# Nanobody variants against a bacterial HIT family protein

The target was a bacterial protein of the histidine triad (HIT) family.

Target sequence: MDCIFCNIIKGDSAAEILYRDDKVISFLDIRPVNLGHTLVVPIEHHSNFEEMPDDLLAYMFPVLRDISVAVKKGTGAEGFNVICNNGKTAGQTVFHCHYHIIPRFDSDLIRYKIDFKSYSREELNHYGNLIRNSLRNNNG

Starting nanobody: QLQLVESGGGLVQAGGSMRLSCAASGSIWFLPMGWHRQAPGKQRELVAAIVANRIIYDDSVKGRFTISRDNTKNTVYLQMNSLKVEDTAVYYCARVNHGGNTASYWGQGTQVTVSS

A model of the two together, with the target as the first chain:
């Protein structure tokens, strides 16, 4: 499978590497939302978050936190987003699981258009039941 | 493959100081690096590590030892102050994983002996 992140991991494609251990690599996004926009990527190829093994997930989150703190401090950001896009509809364009760290500033021009929904009491309970049923079926 | 060579060990009296150096054969600036030690009859244990933006010390050395690195020289240091007899061990430089407790590569080790 031809994957740009796998090529970066192998050293076949260039990247500004910030961190690497046996399980995780981190490098700058070359199309940053804000300067300092960073990717945190498992070295093993897994297409998305739901495909990730439990032990790799457990390993990656402390690494992700530490790199997030470094990005915030180094860029002087006032906050940051941690985003994992899963599926084309959610904006995933490289199907090798990865986390975005986006440094944020009060003055940045990043805006989200959100059409907030509301529930009736019955709809709230209904959606709760749909999800609970899926959780019980997956666990058991 | 990255090669790690420790130096600076030897004999020192309790209360004394010693600095260990670890020369790497290549760039280490983006790698988590650390020091482990192995006392006679014991398992190898973490002493100190630099992991991303954090420095980790074993509780037994906190306040007495300082880990640092010079990325332009590809060298990691362990400054050991207020040495105790129980610090006697072979000290290993390592390329570690996150948390510092496991390692991908080890140096040959350097003996530190603290006499009373």
């Amino acid at each position: 499978m031809d994957c740009i992140f796998c090529n970066i991991i192998k050293g076949d494609s260039a990247a500004e590497i910030l961190y690497r251990d046996d399980k995780v690599i981190s490098f700058l996004d070359i199309r940053p939302v804000n300067l300092g926009h960073t990717l945190v990527v498992p070295i093993e190829h897994h297409s998305n978050f739901e495909e990730m093994p439990d032990d790799l997930l457990a390993y990656m989150f402390p690494v992700l936190r530490d790199i997030s703190v470094a990005v915030k401090k180094g860029t002087g950001a006032e906050g940051f987003n941690v985003i994992c896009n899963n599926g084309k509809t959610a904006g995933q364009t490289v199907f090798h699981c990865h986390y975005h760290i986006i440094p944020r500033f009060d003055s940045d021009l990043i805006r989200y258009k959100i059409d907030f929904k509301s529930y009736s009491r019955e709809e709230l309970n209904h959606y709760g039941n749909l999800i609970r049923n899926s959780l019980r079926n997956n666990n058991g | 493959q990255l090669q790690l060579v420790e130096s600076g060990g030897g004999l020192v009296q309790a209360g004394g100081s010693m600095r260990l150096s670890c020369a790497a054969s290549g760039s280490i600036w983006f790698l988590p690096m650390g020091w482990h030690r192995q006392a006679p009859g014991k398992q190898r244990e973490l002493v100190a590590a630099i992991v991303a933006n954090r420095i980790i010390y074993d509780d037994s050395v906190k306040g007495r030892f300082t880990i640092s690195r010079d990325n332009t020289k590809n060298t990691v240091y362990l400054q050991m102050n207020s040495l105790k007899v129980e610090d006697t061990a072979v000290y290993y430089c390592a390329r570690v994983n996150h948390g510092g407790n496991t390692a991908s590569y080890w140096g040959q080790g350097t003996q530190v002996t603290v006499s009373s």

The site comprised a target strand (Leu18, Tyr19, Arg20), its flanking loops (Ile17, Asp21, Asp22) and a helical face including Tyr59, Pro62, Val63, Arg65, Asp66 and Ile67. All structures and outcomes were computed predictions, untested by experiment. Each candidate was made from the best design so far, called the parent. Numbering runs sequentially along each chain rather than following an antibody scheme.

## 1. Asn53→Tyr and Asn97→Tyr

In the binder, Asn53 (CDR2) lay against target Ala70, and Asn97 (CDR3) hydrogen-bonded to the side chain and backbone of target Asp22. Bearing both tyrosines, the binder was predicted to bind far less strongly. It could not be placed reliably. Lost hydrogen bonds or added bulk may have been responsible, but neither edit was isolated.

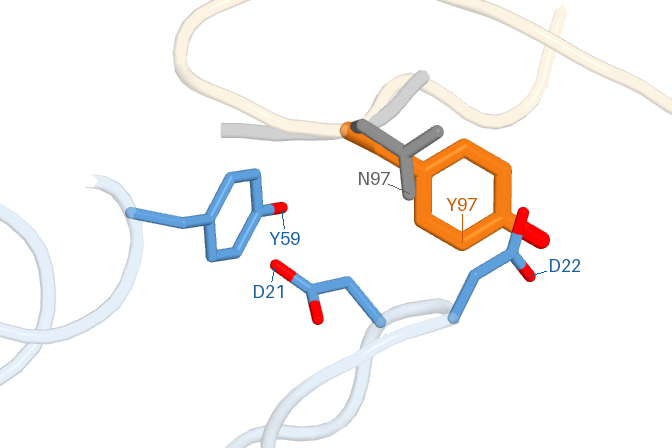
Asn97→Tyr, overlaid on the parent's pose near target Asp21, Asp22 and Tyr59, with the old side chain gray, the new one orange and target residues blue. In every panel, a dashed line is a polar contact in that particular model; some don't hold up in repeat predictions, and the text doesn't count them.

## 2. Phe30→Pro and Asn97→Asp

Phe30 (CDR1) touched target Ile17 and Arg20 and shared a backbone hydrogen bond with Arg20, while binder Asn97 engaged target Asp22. With these edits made, predicted binding was far worse. No dependable pose emerged. Proline lacks a backbone NH, and aspartate might have repelled Asp22, so either could have contributed.

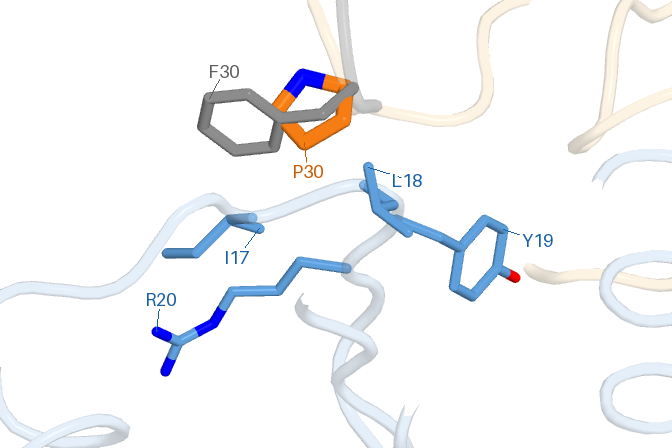
Phe30→Pro beside target Ile17, Leu18, Tyr19 and Arg20.

## 3. Leu31→Tyr

Leu31 (CDR1) only grazed target Arg20. The computed result was a gain in binding, and this candidate became the parent. Tyr31 rested against Arg20, probably because a flat ring suits arginine's planar end. This apparently outweighed losses elsewhere, including binder Trp29's contact with target Ile17.

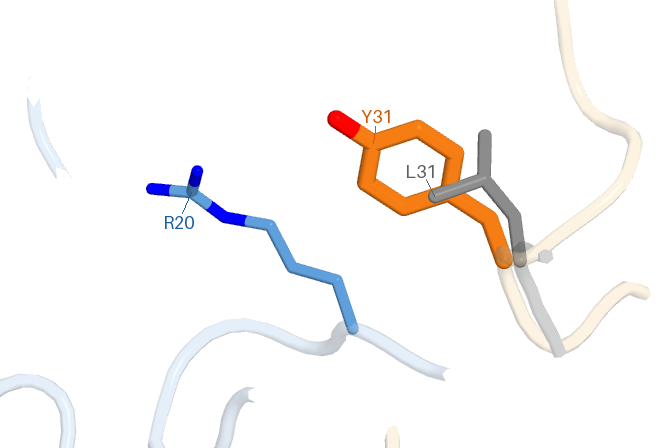
Leu31→Tyr beside target Arg20.

## 4. Arg54→Asn

Arg54 (CDR2) formed a salt bridge with target Asp66, despite the target's positive Arg65 nearby. The edit was expected to weaken binding. Asn54 hydrogen-bonded to Asp66, and binder Asn97 regained bonds to target Asp22, but these seemingly could not replace the charge pair.

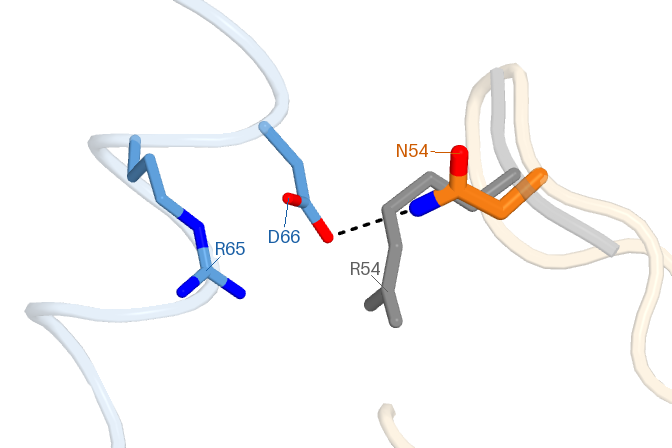
Arg54→Asn near target Arg65 and Asp66.

## 5. Arg95→His

In this parent, Arg95 (CDR3) made only marginal contact with target Asp22. Introducing histidine loosened the modelled grip. His95 had no persistent contact, and the shorter, mostly neutral side chain may have forfeited a longer-range attraction to the acidic loop.

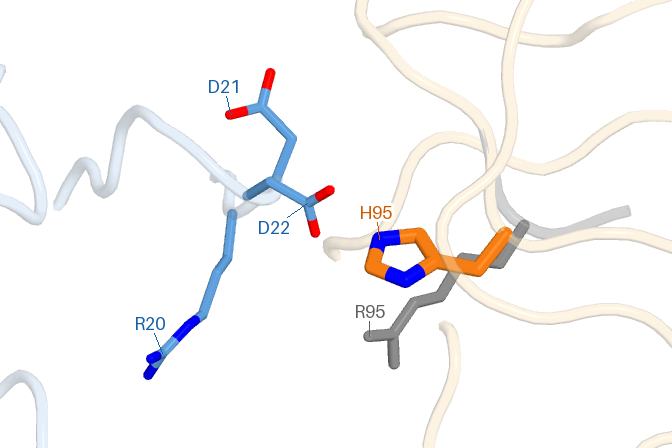
Arg95→His with target Arg20, Asp21 and Asp22.

## 6. Pro32→Asn and Ser104→Asp

Pro32 (CDR1) sat against target Tyr19 and Asp21, and Ser104 (CDR3) brushed target Asp22. In predicted binding, the candidate was about on par with the parent, which was retained. Asn32 hydrogen-bonded to Tyr19 but left Asp21, Asp104 stayed peripheral, and CDR2 gained contacts with target Asp66. Gains and losses may have cancelled.

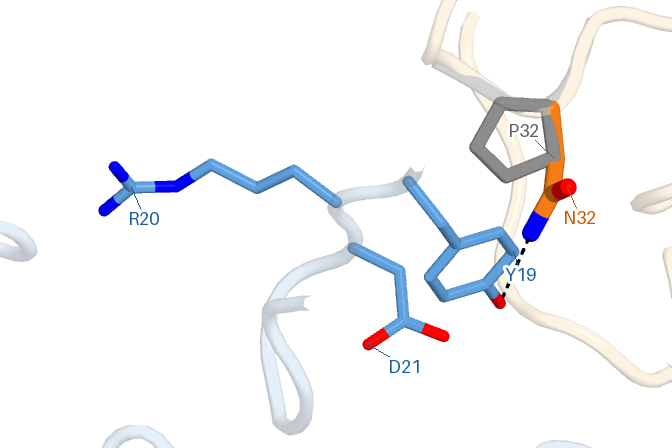
Pro32→Asn near target Tyr19, Arg20 and Asp21.

## 7. Asn53→Leu

Binder Asn53 leaned on target Ala70. Carrying leucine instead, the binder was predicted to bind less strongly. Leu53 reached both Val69 and Ala70 of the target, so the contacts did not explain the loss.

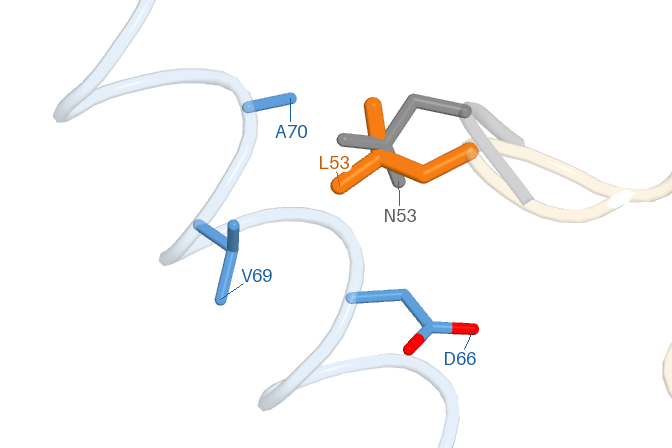
Asn53→Leu with target Asp66, Val69 and Ala70.

## 8. Asn97→Arg

Binder Asn97 lay against target Tyr59 in this parent. With arginine there, modelled binding was far worse. Arg97 did form a salt bridge with target Asp22, but fitting such a long side chain may have cost more than the bridge returned.

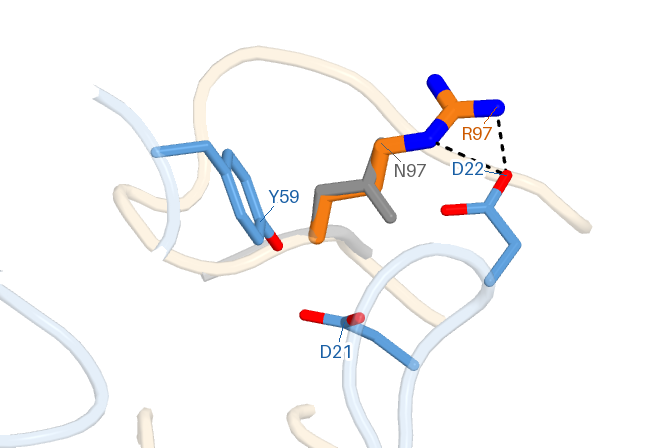
Asn97→Arg near target Asp21, Asp22 and Tyr59.

## 9. His98→Tyr

His98 (CDR3) touched target Tyr19, Tyr59, Pro62 and Val63, hydrogen-bonding to Asp66 and, through its backbone, to Tyr59. The binding prediction showed a gain, and the edit was carried forward. Tyr98 gave up Tyr19 but kept the helix contacts, adding packing against Asp66 and a backbone hydrogen bond to target Asp21. The larger ring probably covered the helix more fully. Binder Asn53 also picked up Asp66.

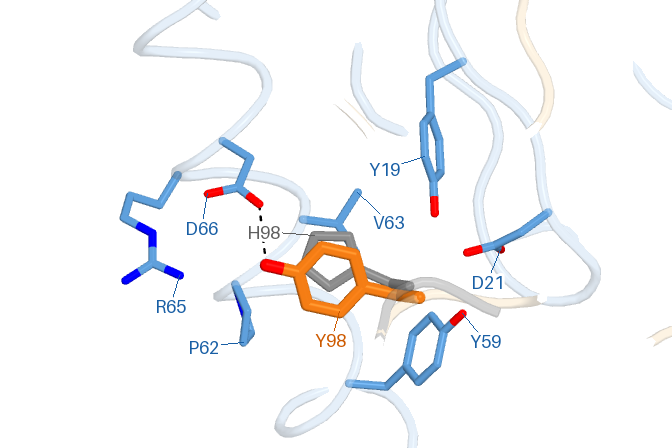
His98→Tyr among target Tyr19, Asp21, Tyr59, Pro62, Val63 and Asp66.

## 10. Phe30→Leu

Binder Phe30 now spanned target Ile17 through Arg20 and retained its backbone bond to Arg20. Leucine was expected to weaken binding greatly. The pose became uncertain, which suggested that hydrophobic character alone was insufficient against this strand.

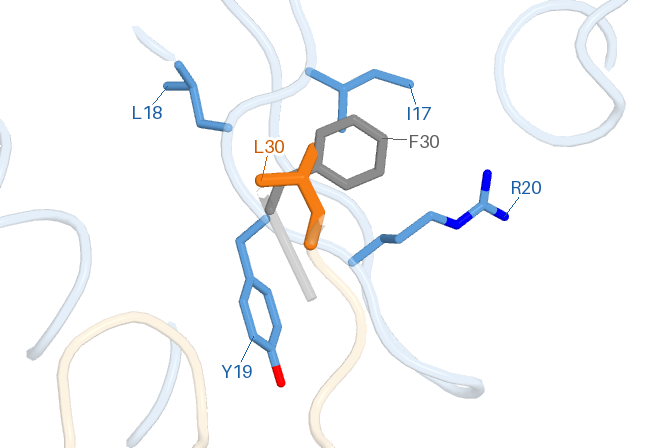
Phe30→Leu beside target Ile17, Leu18, Tyr19 and Arg20.

## 11. Asn53→Ser

Binder Asn53 now touched target Asp66 and hydrogen-bonded to its backbone. Placing serine in the parent loosened its predicted grip. Ser53 scarcely met Asp66, likely being too short to keep that bond.

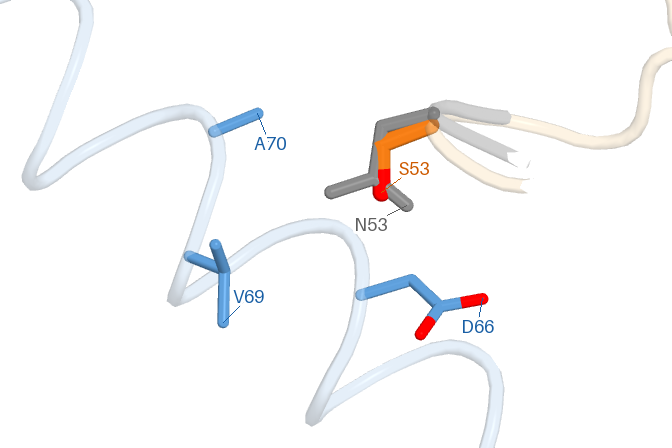
Asn53→Ser with target Asp66, Val69 and Ala70.

## 12. Ser104→Gln

Binder Ser104 only skimmed target Asp22. In computed binding, glutamine left the candidate far inferior to the parent. Gln104 settled against Asp22, while binder Asn97 lost its packing with target Asp21 and Asp22, as did binder Arg54 with target Asp66. The longer side chain may have displaced Asn97.

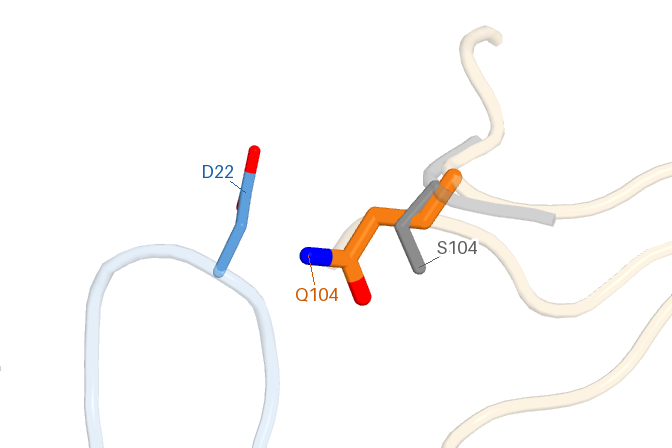
Ser104→Gln beside target Asp22.

## 13. Ala52→Phe and Asn53→Arg

Ala52 (CDR2) touched target Tyr19, and binder Asn53 bonded to the backbone of target Asp66. With both replacements, the binder was predicted to bind far less strongly. Phe52 reached target Tyr19, Asp66 and Ile67, but Arg53 found no stable partner. An oversized ring, the loss of asparagine or both could have been responsible.

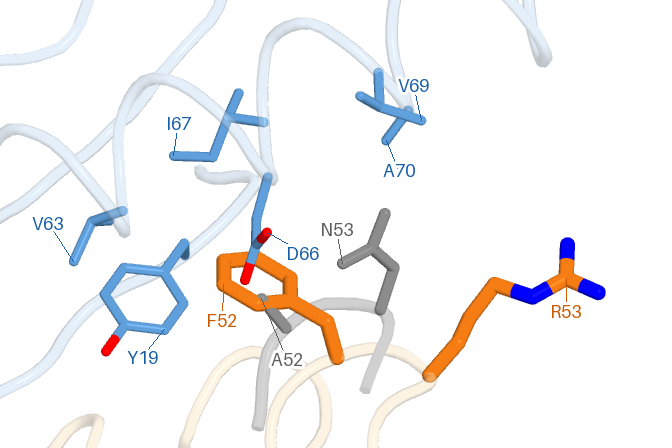
Ala52→Phe and Asn53→Arg near target Tyr19, Val63, Asp66, Ile67, Val69 and Ala70.

## 14. Arg54→Tyr

Binder Arg54 still paired with target Asp66. Once tyrosine replaced it, expected binding was far worse. The binder had no reliable placement. As with asparagine, removing the positive charge was a likely cause.

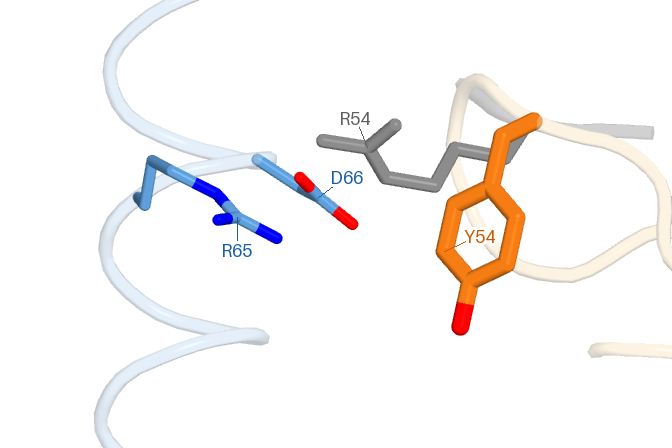
Arg54→Tyr near target Arg65 and Asp66.

## 15. Phe30→Pro and Ala52→Met

Binder Phe30 covered target Ile17 through Arg20, while binder Ala52 reached only Tyr19. The computed outcome was a gain in binding, and both edits passed into the parent. Pro30 kept contact with target Leu18 and Tyr19 but lost the bond to Arg20. Met52 bridged target Tyr19, Asp66 and Ile67, while binder Asn53 let go of Asp66.

Flexible methionine may have fitted well between strand and helix, though neither edit could be credited alone. Proline's acceptance here pointed toward Asn97→Asp as the problem in candidate 2, but the backgrounds differed.

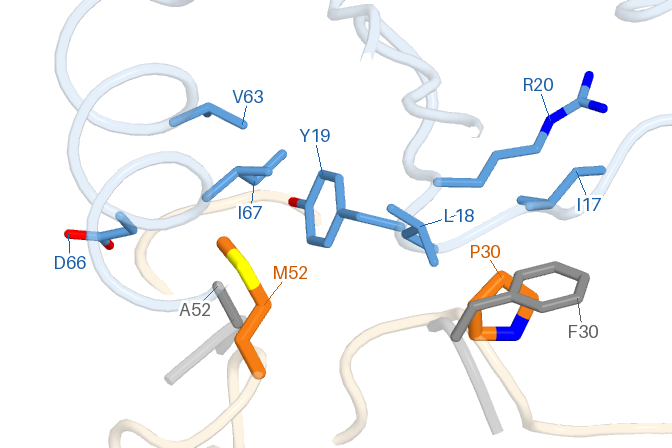
Phe30→Pro and Ala52→Met with target Ile17 through Arg20, Val63, Asp66 and Ile67.

## 16. Ser104→Glu

Binder Ser104 remained at the fringe of target Asp22. Glutamate was expected to weaken binding. Glu104 made little contact itself, and binder Asn97 lost its hydrogen bonds to Asp22, touching target Tyr59 instead. Length may have mattered more than charge, since neutral glutamine also hurt and shorter aspartate was tolerated in a paired edit.

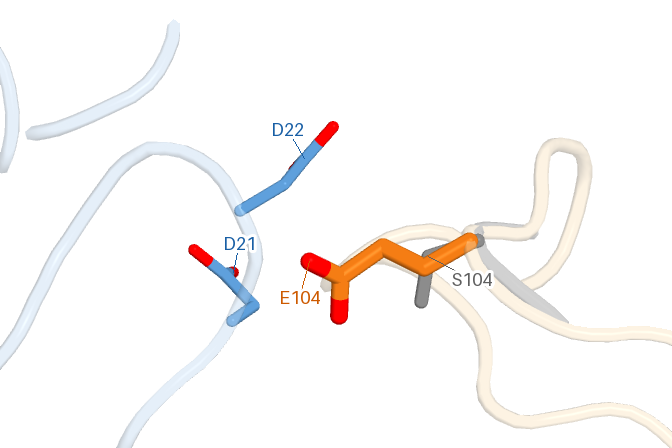
Ser104→Glu near target Asp21 and Asp22.

## Final design

Candidate 15 was the best overall, combining Phe30→Pro, Leu31→Tyr, Ala52→Met and His98→Tyr. It was predicted to bind far better than the start, with a confidently modelled interface.

Final sequence: QLQLVESGGGLVQAGGSMRLSCAASGSIWPYPMGWHRQAPGKQRELVAAIVMNRIIYDDSVKGRFTISRDNTKNTVYLQMNSLKVEDTAVYYCARVNYGGNTASYWGQGTQVTVSS

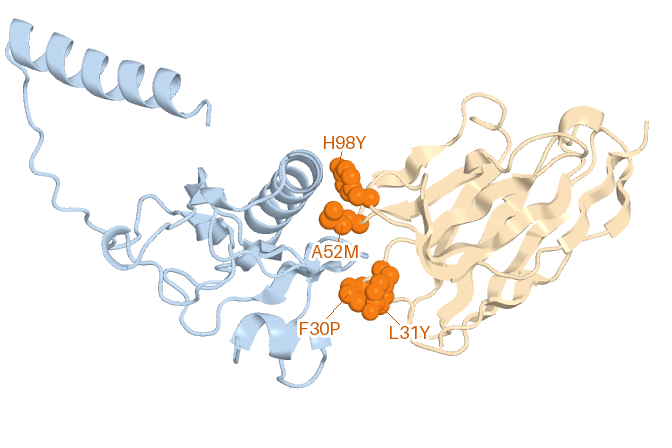
The final complex, with the target pale blue, the binder pale orange and side chains differing from the start as orange spheres.

## What this target wants from a binder

Along the target strand, the predictions favored binder Tyr31 against Arg20, with binder Pro30 and Pro32 around Tyr19. Pro30 was favored together with flexible Met52, which linked strand and helix. On the helix, they favored aromatic Tyr98 over target Tyr59, Pro62 and Val63, and positive Arg54 paired with target Asp66. At the acidic loop, they favored the binder's compact, neutral Asn97 hydrogen-bonding to target Asp22, with binder Arg95 retained.

The predictions disfavored removing the charge at binder position 54, leucine at 30, leucine or serine at 53, arginine at 97 and longer side chains at 104. An added contact was not enough by itself, particularly when it came at the expense of existing ones.